Biochemist: The target is a DUF7882 domain-containing protein from Rathayibacter: MGALIFGAWRRRIEFDDRTLSHVRTAVGMRISRGVPFRLTWRTLHEAEYRSHAILVQPAALLEYRFDDSRLVVLNRLWLHELLRPGLGRDMVVTDEPRGIRRSDGTDPPASSQAP

The starting binder is an antibody Fv: VH: EVQLVESGGGLVQPGGSLRLSCAASGFTFSDYWMNWVRQAPGKGLEWVGEIIVYSNGYTTHYAESVKGRFTISRDDSKNSLYLQMNSLKTEDTAVYYCARLNNYYSYSGDDDDEIFPWGQGTTVTVSS VL: DIVMTQTPLSLSVTPGQPASISCKSSQSFVPTRGLTFINWVLQKPGQSPQRLIYEASNRDSGVPDRFSGSGSGTDFTLKISRVEAEDVGVYYCMQDLGDYTFGQGTKLEIK

Modelled complex:
């Protein structure tokens, strides 16, 4: 489990390495343009989702810690979802969207993975 | 004016090394992902690799045909993109372009985000 | 790995007539929110490549409206409604969902 370390109090926010790679890229793109935003994510605790949010300002103290430093090929659809203009100042971390249908021709049912 | 100008091409023997440069101007180079694309004589375009930005950690990705032999780097203070080519093969003979292939800021409203420049290319010839 | 296969590889067209170029991917693209990471690139003779179409159907700035992109899943098409002399060159489709893959190119010539 990788982590985003946030702020002067070094709050640890856990993400798997693939999610963290995309969050790092999307957060960096917002910060580079000087736009403050709210980062929102969910955690699953005892079969219940809990929503979390932090306000990220361009001067924010951020550190990314990966479990495995292997390079990740980025999913551009996921980056587009994270950076979507219609969300305003929100960046909502969701499950990875599929850009490619599996080779067997099946897609997950739309209703089964709603965050 | 947005411009990309490649240089450093030349004739090299198989097994040799060569370093290509790409000078960028007219846009904020450090904001954008950069790519190398090549074209062998009489052939089509082949993507070589990409380098992302400082906030991502300058991560790089390569086509399988060059992985382990080629290294992409950038110097944002010099608005420059580099391609270090080692263990060159005759099939690496091509015109090499630097380019912005896509825009990850398409929702930002910055005019520079809508420009996808390619350089004029620099020729690498690998022959014995 | 996504492979992009173009047909035809060469096309000879009388000026003023339509042209159509097909690009087939080895994997099916899912059009989430209408986004499909398929692009069309033109390399005119003696020039560097330039992008024409992004996200399957969106024209880049300055691209004439006689060019249109369409398609979904595995099958994508670039159409030129009325070919003009300046349209000669090699047309490439390219996917950029994760990494980048070009088709083989389609050479467009005037009869």
């Amino acid at each position: 489990m990788g982590a985003l370390i946030f702020g002067a109090w070094r709050r640890r926010i856990e993400f798997d390495d693939r999610t963290l790679s995309h969050v790092r890229t999307a957060v960096g793109m917002r910060i580079s343009r000087g736009v403050p935003f709210r980062l929102t994510w969910r955690t699953l605790h005892e079969a219940e989702y809990r929503s979390h949010a932090i306000l990220v300002q361009p001067a924010a103290l951020l550190e990314y810690r990966f479990d495995d430093s292997r390079l990740v090929v980025l999913n551009r659809l996921w980056l587009h979802e994270l950076l979507r203009p219609g969300l305003g100042r929100d960046m909502v971390v969701t499950d990875e969207p599929r850009g490619i249908r599996r080779s067997d021709g099946t897609d997950p049912p739309a209703s089964s993975q709603a965050p | 004016e947005v411009q990309l100008v490649e240089s450093g091409g030349g004739l090299v023997q198989p097994g040799g090394s060569l370093r290509l440069s790409c000078a960028a101007s007219g846009f904020t180079f450090s904001d954008y992902w950069m790519n190398w694309v090549r074209q062998a004589p009489g052939k089509g375009l082949e993507w070589v690799g990409e380098i992302i930005v400082y906030s991502n950690g300058y991560t790089t990705h390569y086509a399988e045909s060059v992985k382990g032999r080629f290294t992409i780097s950038r110097d944002d203070s010099k608005n420059s993109l580099y391609l270090q080519m080692n263990s060159l093969k005759t099939e690496d003979t091509a015109v090499y372009y630097c380019a912005r292939l896509n825009n990850y800021y398409s929702y930002s409203g910055d005019d520079d985000d809508e420009i996808f420049p390619w350089g004029q290319g620099t020729t690498v010839t690998v022959s014995s | 790995d996504i492979v992009m296969t173009q047909t035809p590889l060469s096309l000879s067209v009388t000026p003023g007539q339509p042209a159509s170029i097909s690009c087939k991917s080895s994997q099916s693209f899912v059009p989430t929110r209408g986004l499909t990471f398929i692009n069309w690139v033109l390399q005119k003779p003696g020039q560097s490549p330039q992008r024409l179409i992004y996200e399957a159907s969106n024209r880049d700035s300055g691209v004439p409206d006689r060019f249109s992109g369409s398609g979904s899943g595995t099958d994508f098409t670039l159409k030129i409604s009325r070919v003009e002399a300046e349209d000669v060159g090699v047309y490439y489709c390219m996917q950029d969902l994760g990494d980048y893959t070009f088709g083989q190119g389609t050479k467009l010539e005037i009869k």

What does the site look like?

Structural biologist: It spans helical residues around M29 and R33, others from R76 to R84, and loops including G99 to R101. Those are target residues; binder residues carry HC or LC for heavy or light chain, numbered sequentially along each. Every structure and binding effect here comes from computation rather than measurement.

Biochemist: Each round mutates the parent, the best design so far. What does HC N56Q/Y104V/D113E do?

Structural biologist: It ranks far worse. In the parent, HC N56 hydrogen-bonds to R24 and T25, HC Y104 lies against M29, R76 and L79, and HC D113 forms a salt bridge with R33. Altered side-chain lengths may spoil these fits, but the variant cannot be placed reliably.

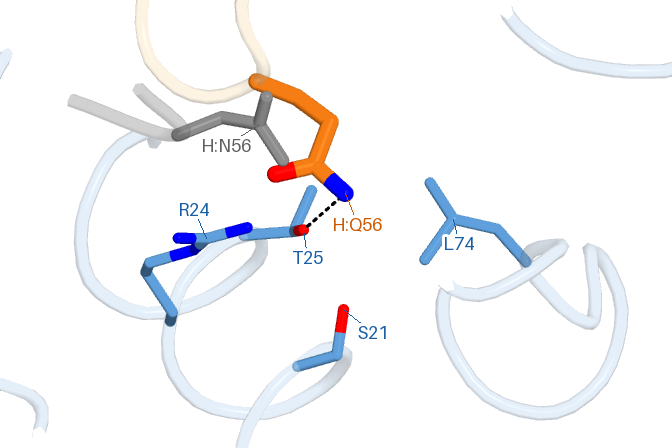
HC N56Q near R24 and T25, with the old side chain gray, the new one orange and target residues blue. Throughout, dashed lines are the polar contacts of just the one model drawn; a bond that most other predictions lack is treated as absent in the text.

Biochemist: How about HC Y107F with LC L35Y/D96S?

Structural biologist: That scores far below the parent. HC Y107, beside L83 and P85, loses its hydroxyl, while LC L35, against L77 and H80, becomes bulkier. Crowding is possible, though there is no dependable structure to confirm it.

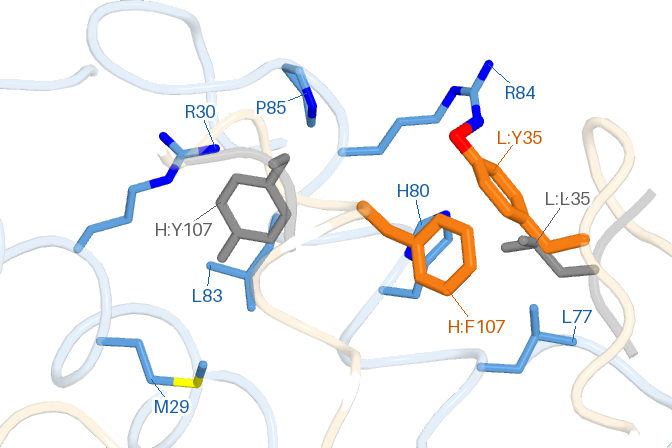
HC Y107F and LC L35Y with L77, H80, L83 and P85.

Biochemist: And HC S55D with LC F29L/G98R?

Structural biologist: It is predicted to bind much more weakly. HC S55 ordinarily rests against G28, LC F29 meets I100, and the LC G98 backbone hydrogen-bonds to R76. An added arginine might crowd or repel R76, but the new arrangement is uncertain.

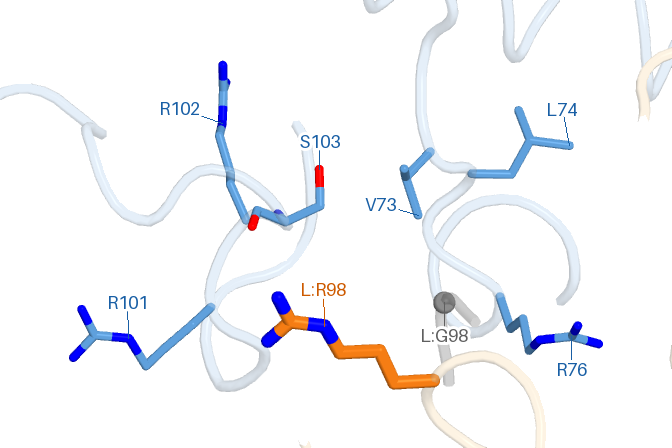
LC G98R with V73, L74 and R76.

Biochemist: What happens with HC N56D/Y105E and LC R33Y?

Structural biologist: This ranks far worse, with no trustworthy placement. The mutations remove the HC Y105 ring that covers M29 and R33, and the LC R33 charge that pairs with E81. Either loss could matter, as could the new charge at HC 56.

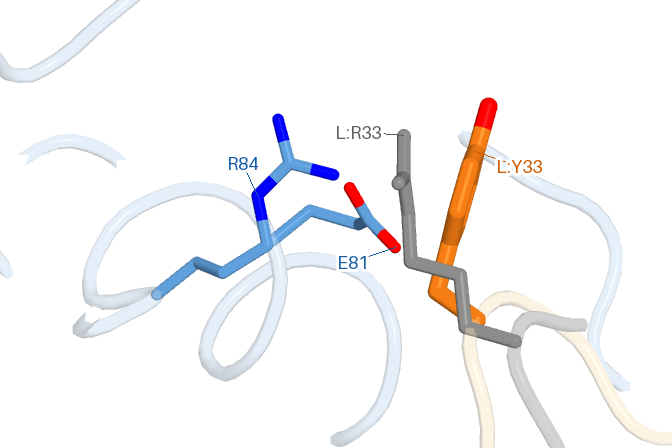
LC R33Y beside E81 and R84, overlaid on the parent's pose.

Biochemist: What about HC W33A/Y105I/Y107D?

Structural biologist: A weaker binder is expected. Three aromatic side chains disappear, including HC W33, which spans T25, L74 and L79. Lost hydrophobic packing is a plausible cause, although the variant's geometry is unresolved.

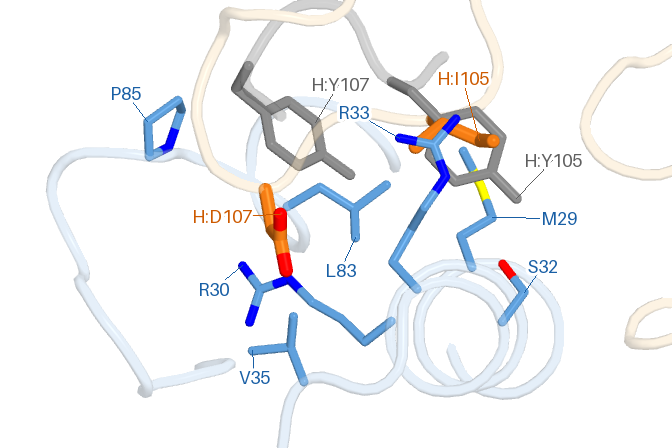
HC Y105I/Y107D with M29, R33 and L83, overlaid on the parent's pose.

Biochemist: Suppose HC Y107F comes with LC V30A?

Structural biologist: The pair scores below the parent, and the binder shifts. HC F107 meets R33 and V35 instead of L83 and P85. LC A30 loses valine's packing along G99 to R101 and the backbone hydrogen bond to G99. Either mutation could drive the movement.

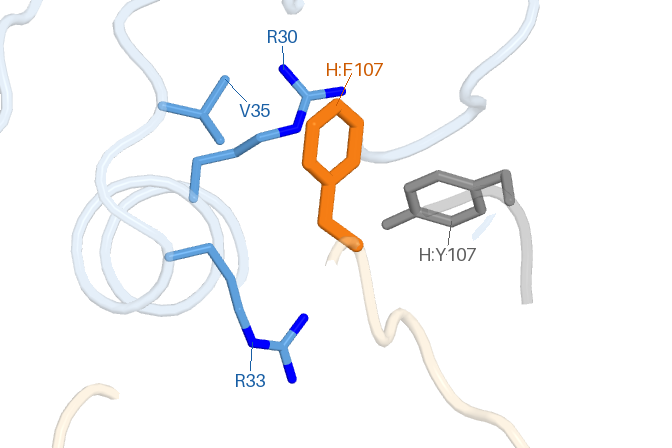
HC Y107F with R30, R33 and V35, the parent overlaid on the new pose.

Biochemist: How does HC W33Q with LC S28Y fare?

Structural biologist: Binding is predicted to be much weaker. Glutamine replaces a broad ring on a largely hydrophobic patch, and tyrosine adds bulk where LC S28 pairs backbones with R101. Without a reliable model of the complex, both remain suspects.

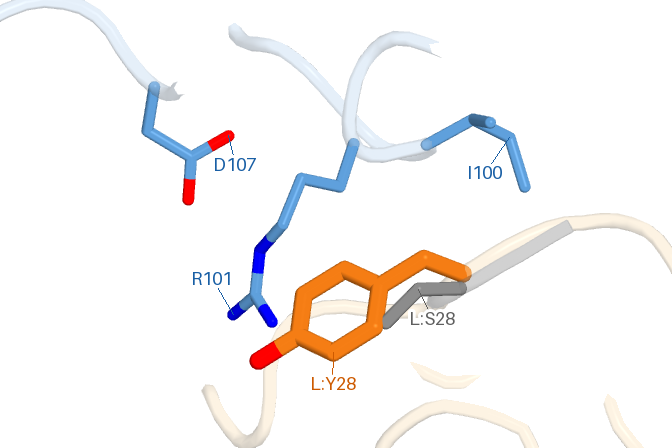
LC S28Y near I100 and R101, overlaid on the parent's pose.

Biochemist: And HC D31I/Y104K?

Structural biologist: It ranks about level, so the parent stays. HC I31 gives up a salt bridge to R33, and HC K104 only grazes H80, abandoning M29, R76 and L79. HC Y105 picks up R76, L79 and H80, which may compensate, though it leaves S32 and R33.

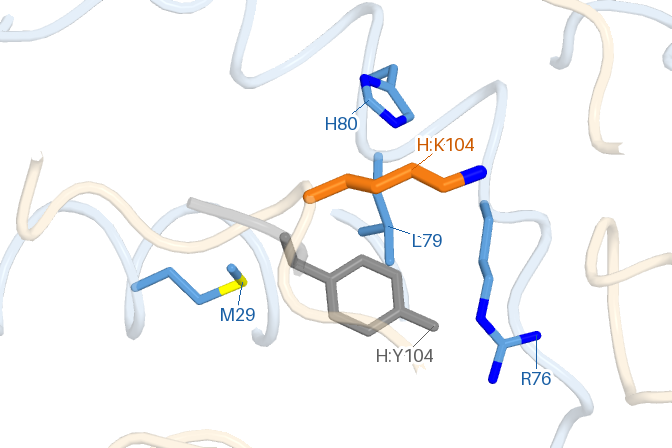
HC Y104K among M29, R76, L79 and H80.

Biochemist: What comes of HC V53L/S108F/D111P?

Structural biologist: It is predicted to bind more tightly and becomes the parent. HC L53 reaches M29, where valine has no steady contact. HC F108 trades a hydrogen bond to R33 for packing against M29, R30, R33 and L83, while HC 111 stays off the target. Better hydrophobic coverage may help, but no mutation is isolated.

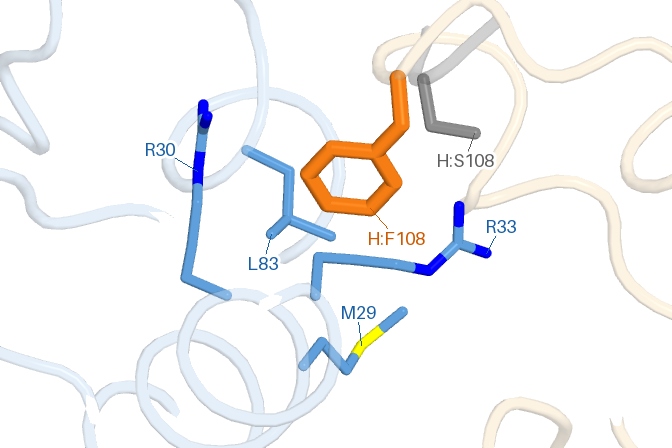
HC S108F with M29, R30, R33 and L83.

Biochemist: How about HC S55V with LC T32L/G98I?

Structural biologist: That ranks worse. HC V55 lacks the hydroxyl that bonds to the G28 backbone, and LC I98 touches I100 but loses the backbone bond to R76. LC L32 adds contact with E81 and P97 as LC R33 loses packing against E81. The added nonpolar contact apparently fails to repay these losses.

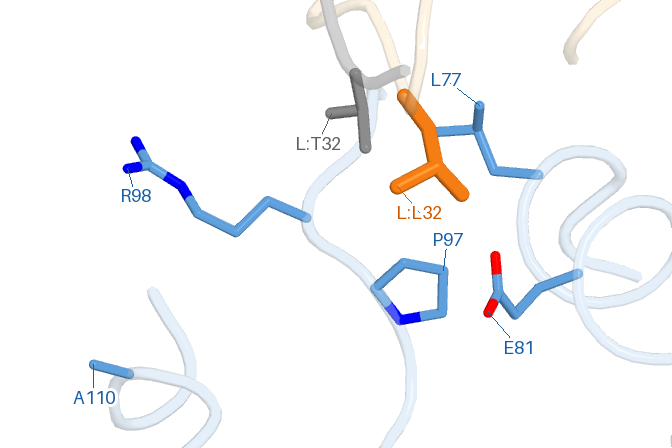
LC T32L with L77, E81 and P97.

Biochemist: What does HC Y32S/Y107D/F108D do?

Structural biologist: It scores far below the parent. HC S32 loses a glancing contact with R33, and HC D107 lets go of H80, L83 and R84. HC D108 gains a salt bridge to R33 and touches L87, but forfeits the ring's packing. Acidic side chains seem a poor exchange for these aromatics taken together.

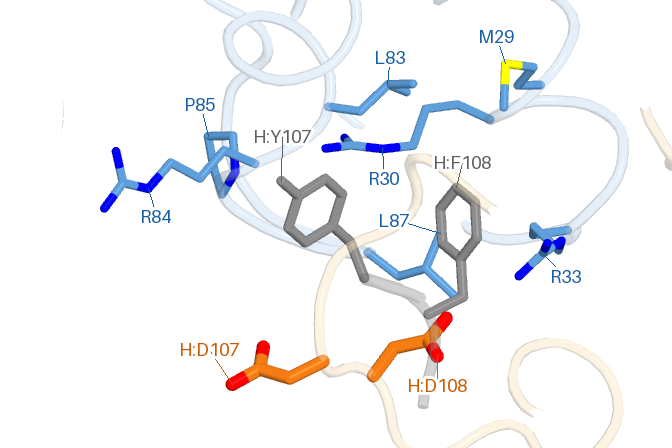
HC Y107D/F108D with M29, R33, L83 and L87.

Biochemist: And HC F116E with LC D96S?

Structural biologist: This is expected to be a weaker binder. HC 116 has no steady target contact either way, and LC S96 keeps the backbone bond to R76. Elsewhere, LC S28 and LC V30 lose their backbone pairing with R101 and G99, which the local contacts do not explain.

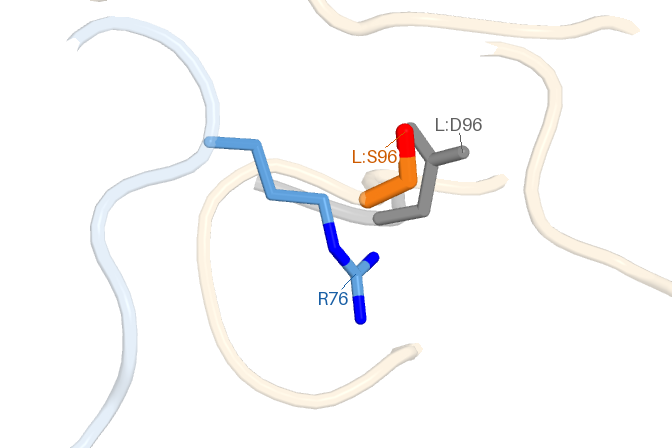
LC D96S beside R76.

Biochemist: What about HC Y54K/N102P with LC D99N?

Structural biologist: It ranks better, and all three mutations carry forward. Neither HC position steadily touches the target before or after, while LC N99 brushes V73 and L74 as well as R76. HC S55 gains I31, but HC Y104 loses M29 and LC G98 its bond to R76. The contacts offer no clear explanation.

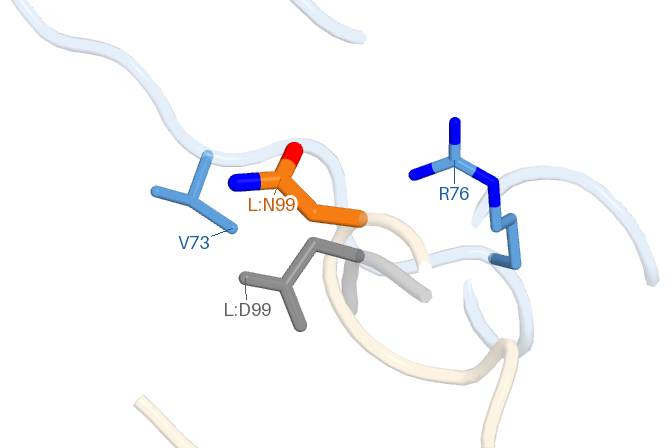
LC D99N with V73 and R76.

Biochemist: How does HC F108S with LC D96S fare?

Structural biologist: It scores above the parent and replaces it. Back as serine, HC 108 keeps only its L87 contact, so the ring is evidently dispensable here. LC 96 still just brushes R76, while LC G98 regains its bond to R76 and LC N99 settles against V73. That loop may sit better, though neither mutation can take sole credit.

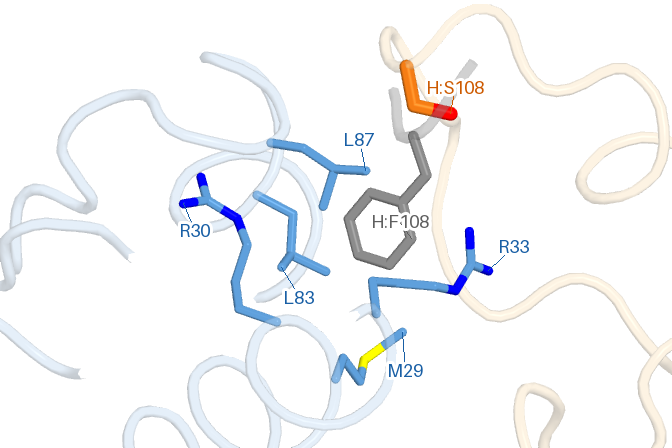
HC F108S with M29, R33, L83 and L87.

Biochemist: And HC D31L with LC F29N/Y100W?

Structural biologist: It is predicted to bind far more weakly. In the parent, HC D31 hydrogen-bonds to S32, LC F29 leans on I100, and LC Y100 both packs against and hydrogen-bonds to R76. All could suffer, but the variant's placement is too uncertain to tell.

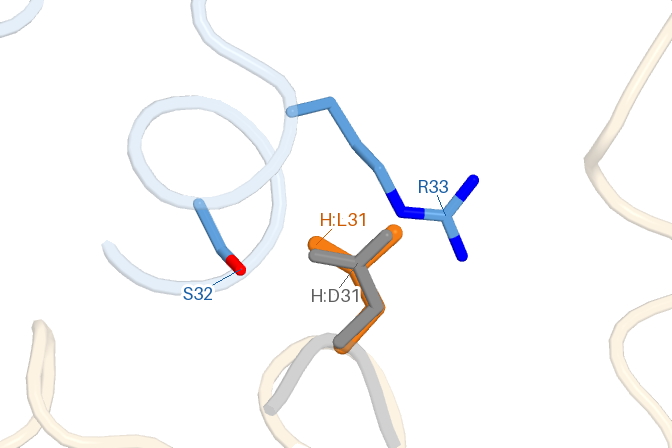
HC D31L near S32 and R33, overlaid on the parent's pose.

Biochemist: Which design is best overall?

Structural biologist: The one carrying HC V53L/Y54K/N102P/D111P and LC D96S/D99N, which ranks far better than the start and has a confidently modelled interface: VH: EVQLVESGGGLVQPGGSLRLSCAASGFTFSDYWMNWVRQAPGKGLEWVGEIILKSNGYTTHYAESVKGRFTISRDDSKNSLYLQMNSLKTEDTAVYYCARLPNYYSYSGDPDDEIFPWGQGTTVTVSS VL: DIVMTQTPLSLSVTPGQPASISCKSSQSFVPTRGLTFINWVLQKPGQSPQRLIYEASNRDSGVPDRFSGSGSGTDFTLKISRVEAEDVGVYYCMQSLGNYTFGQGTKLEIK

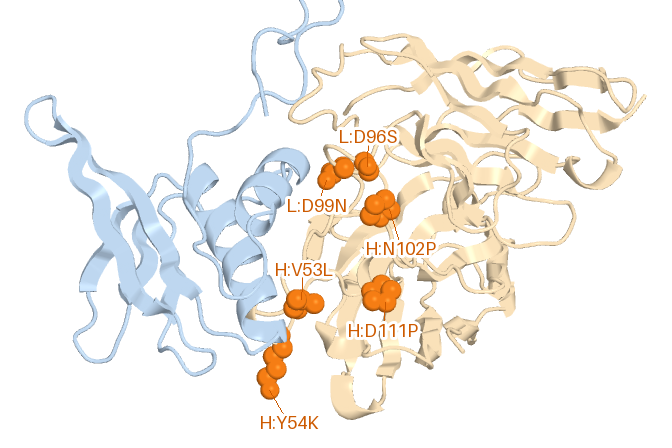
The final complex, with the target pale blue, the binder pale orange and side chains that differ from the start as orange spheres.

Biochemist: So what does this target want from a binder?

Structural biologist: The predictions favor aromatic and hydrophobic side chains across the helices: HC W33 and HC L53 at M29, and tyrosines at HC 104, 105 and 107 around H80. Complementary charges surround them, with HC E50 facing R76, HC D113 facing R33 and LC R33 facing E81. LC Y100 and the backbones of LC L97 and LC G98 also hold R76, while LC S28 to V30 run along G99 to R101, combining backbone bonds with nonpolar packing.

They also favor keeping a small hydroxyl side chain at HC 55 and glycine at LC 98, and avoiding acidic replacements for HC Y105 or HC Y107 and smaller ones for HC W33 or LC V30. HC 108 accepts serine or phenylalanine, and LC D96S appears in both better and worse designs. Every round changes several residues, so these preferences are inferences from combinations.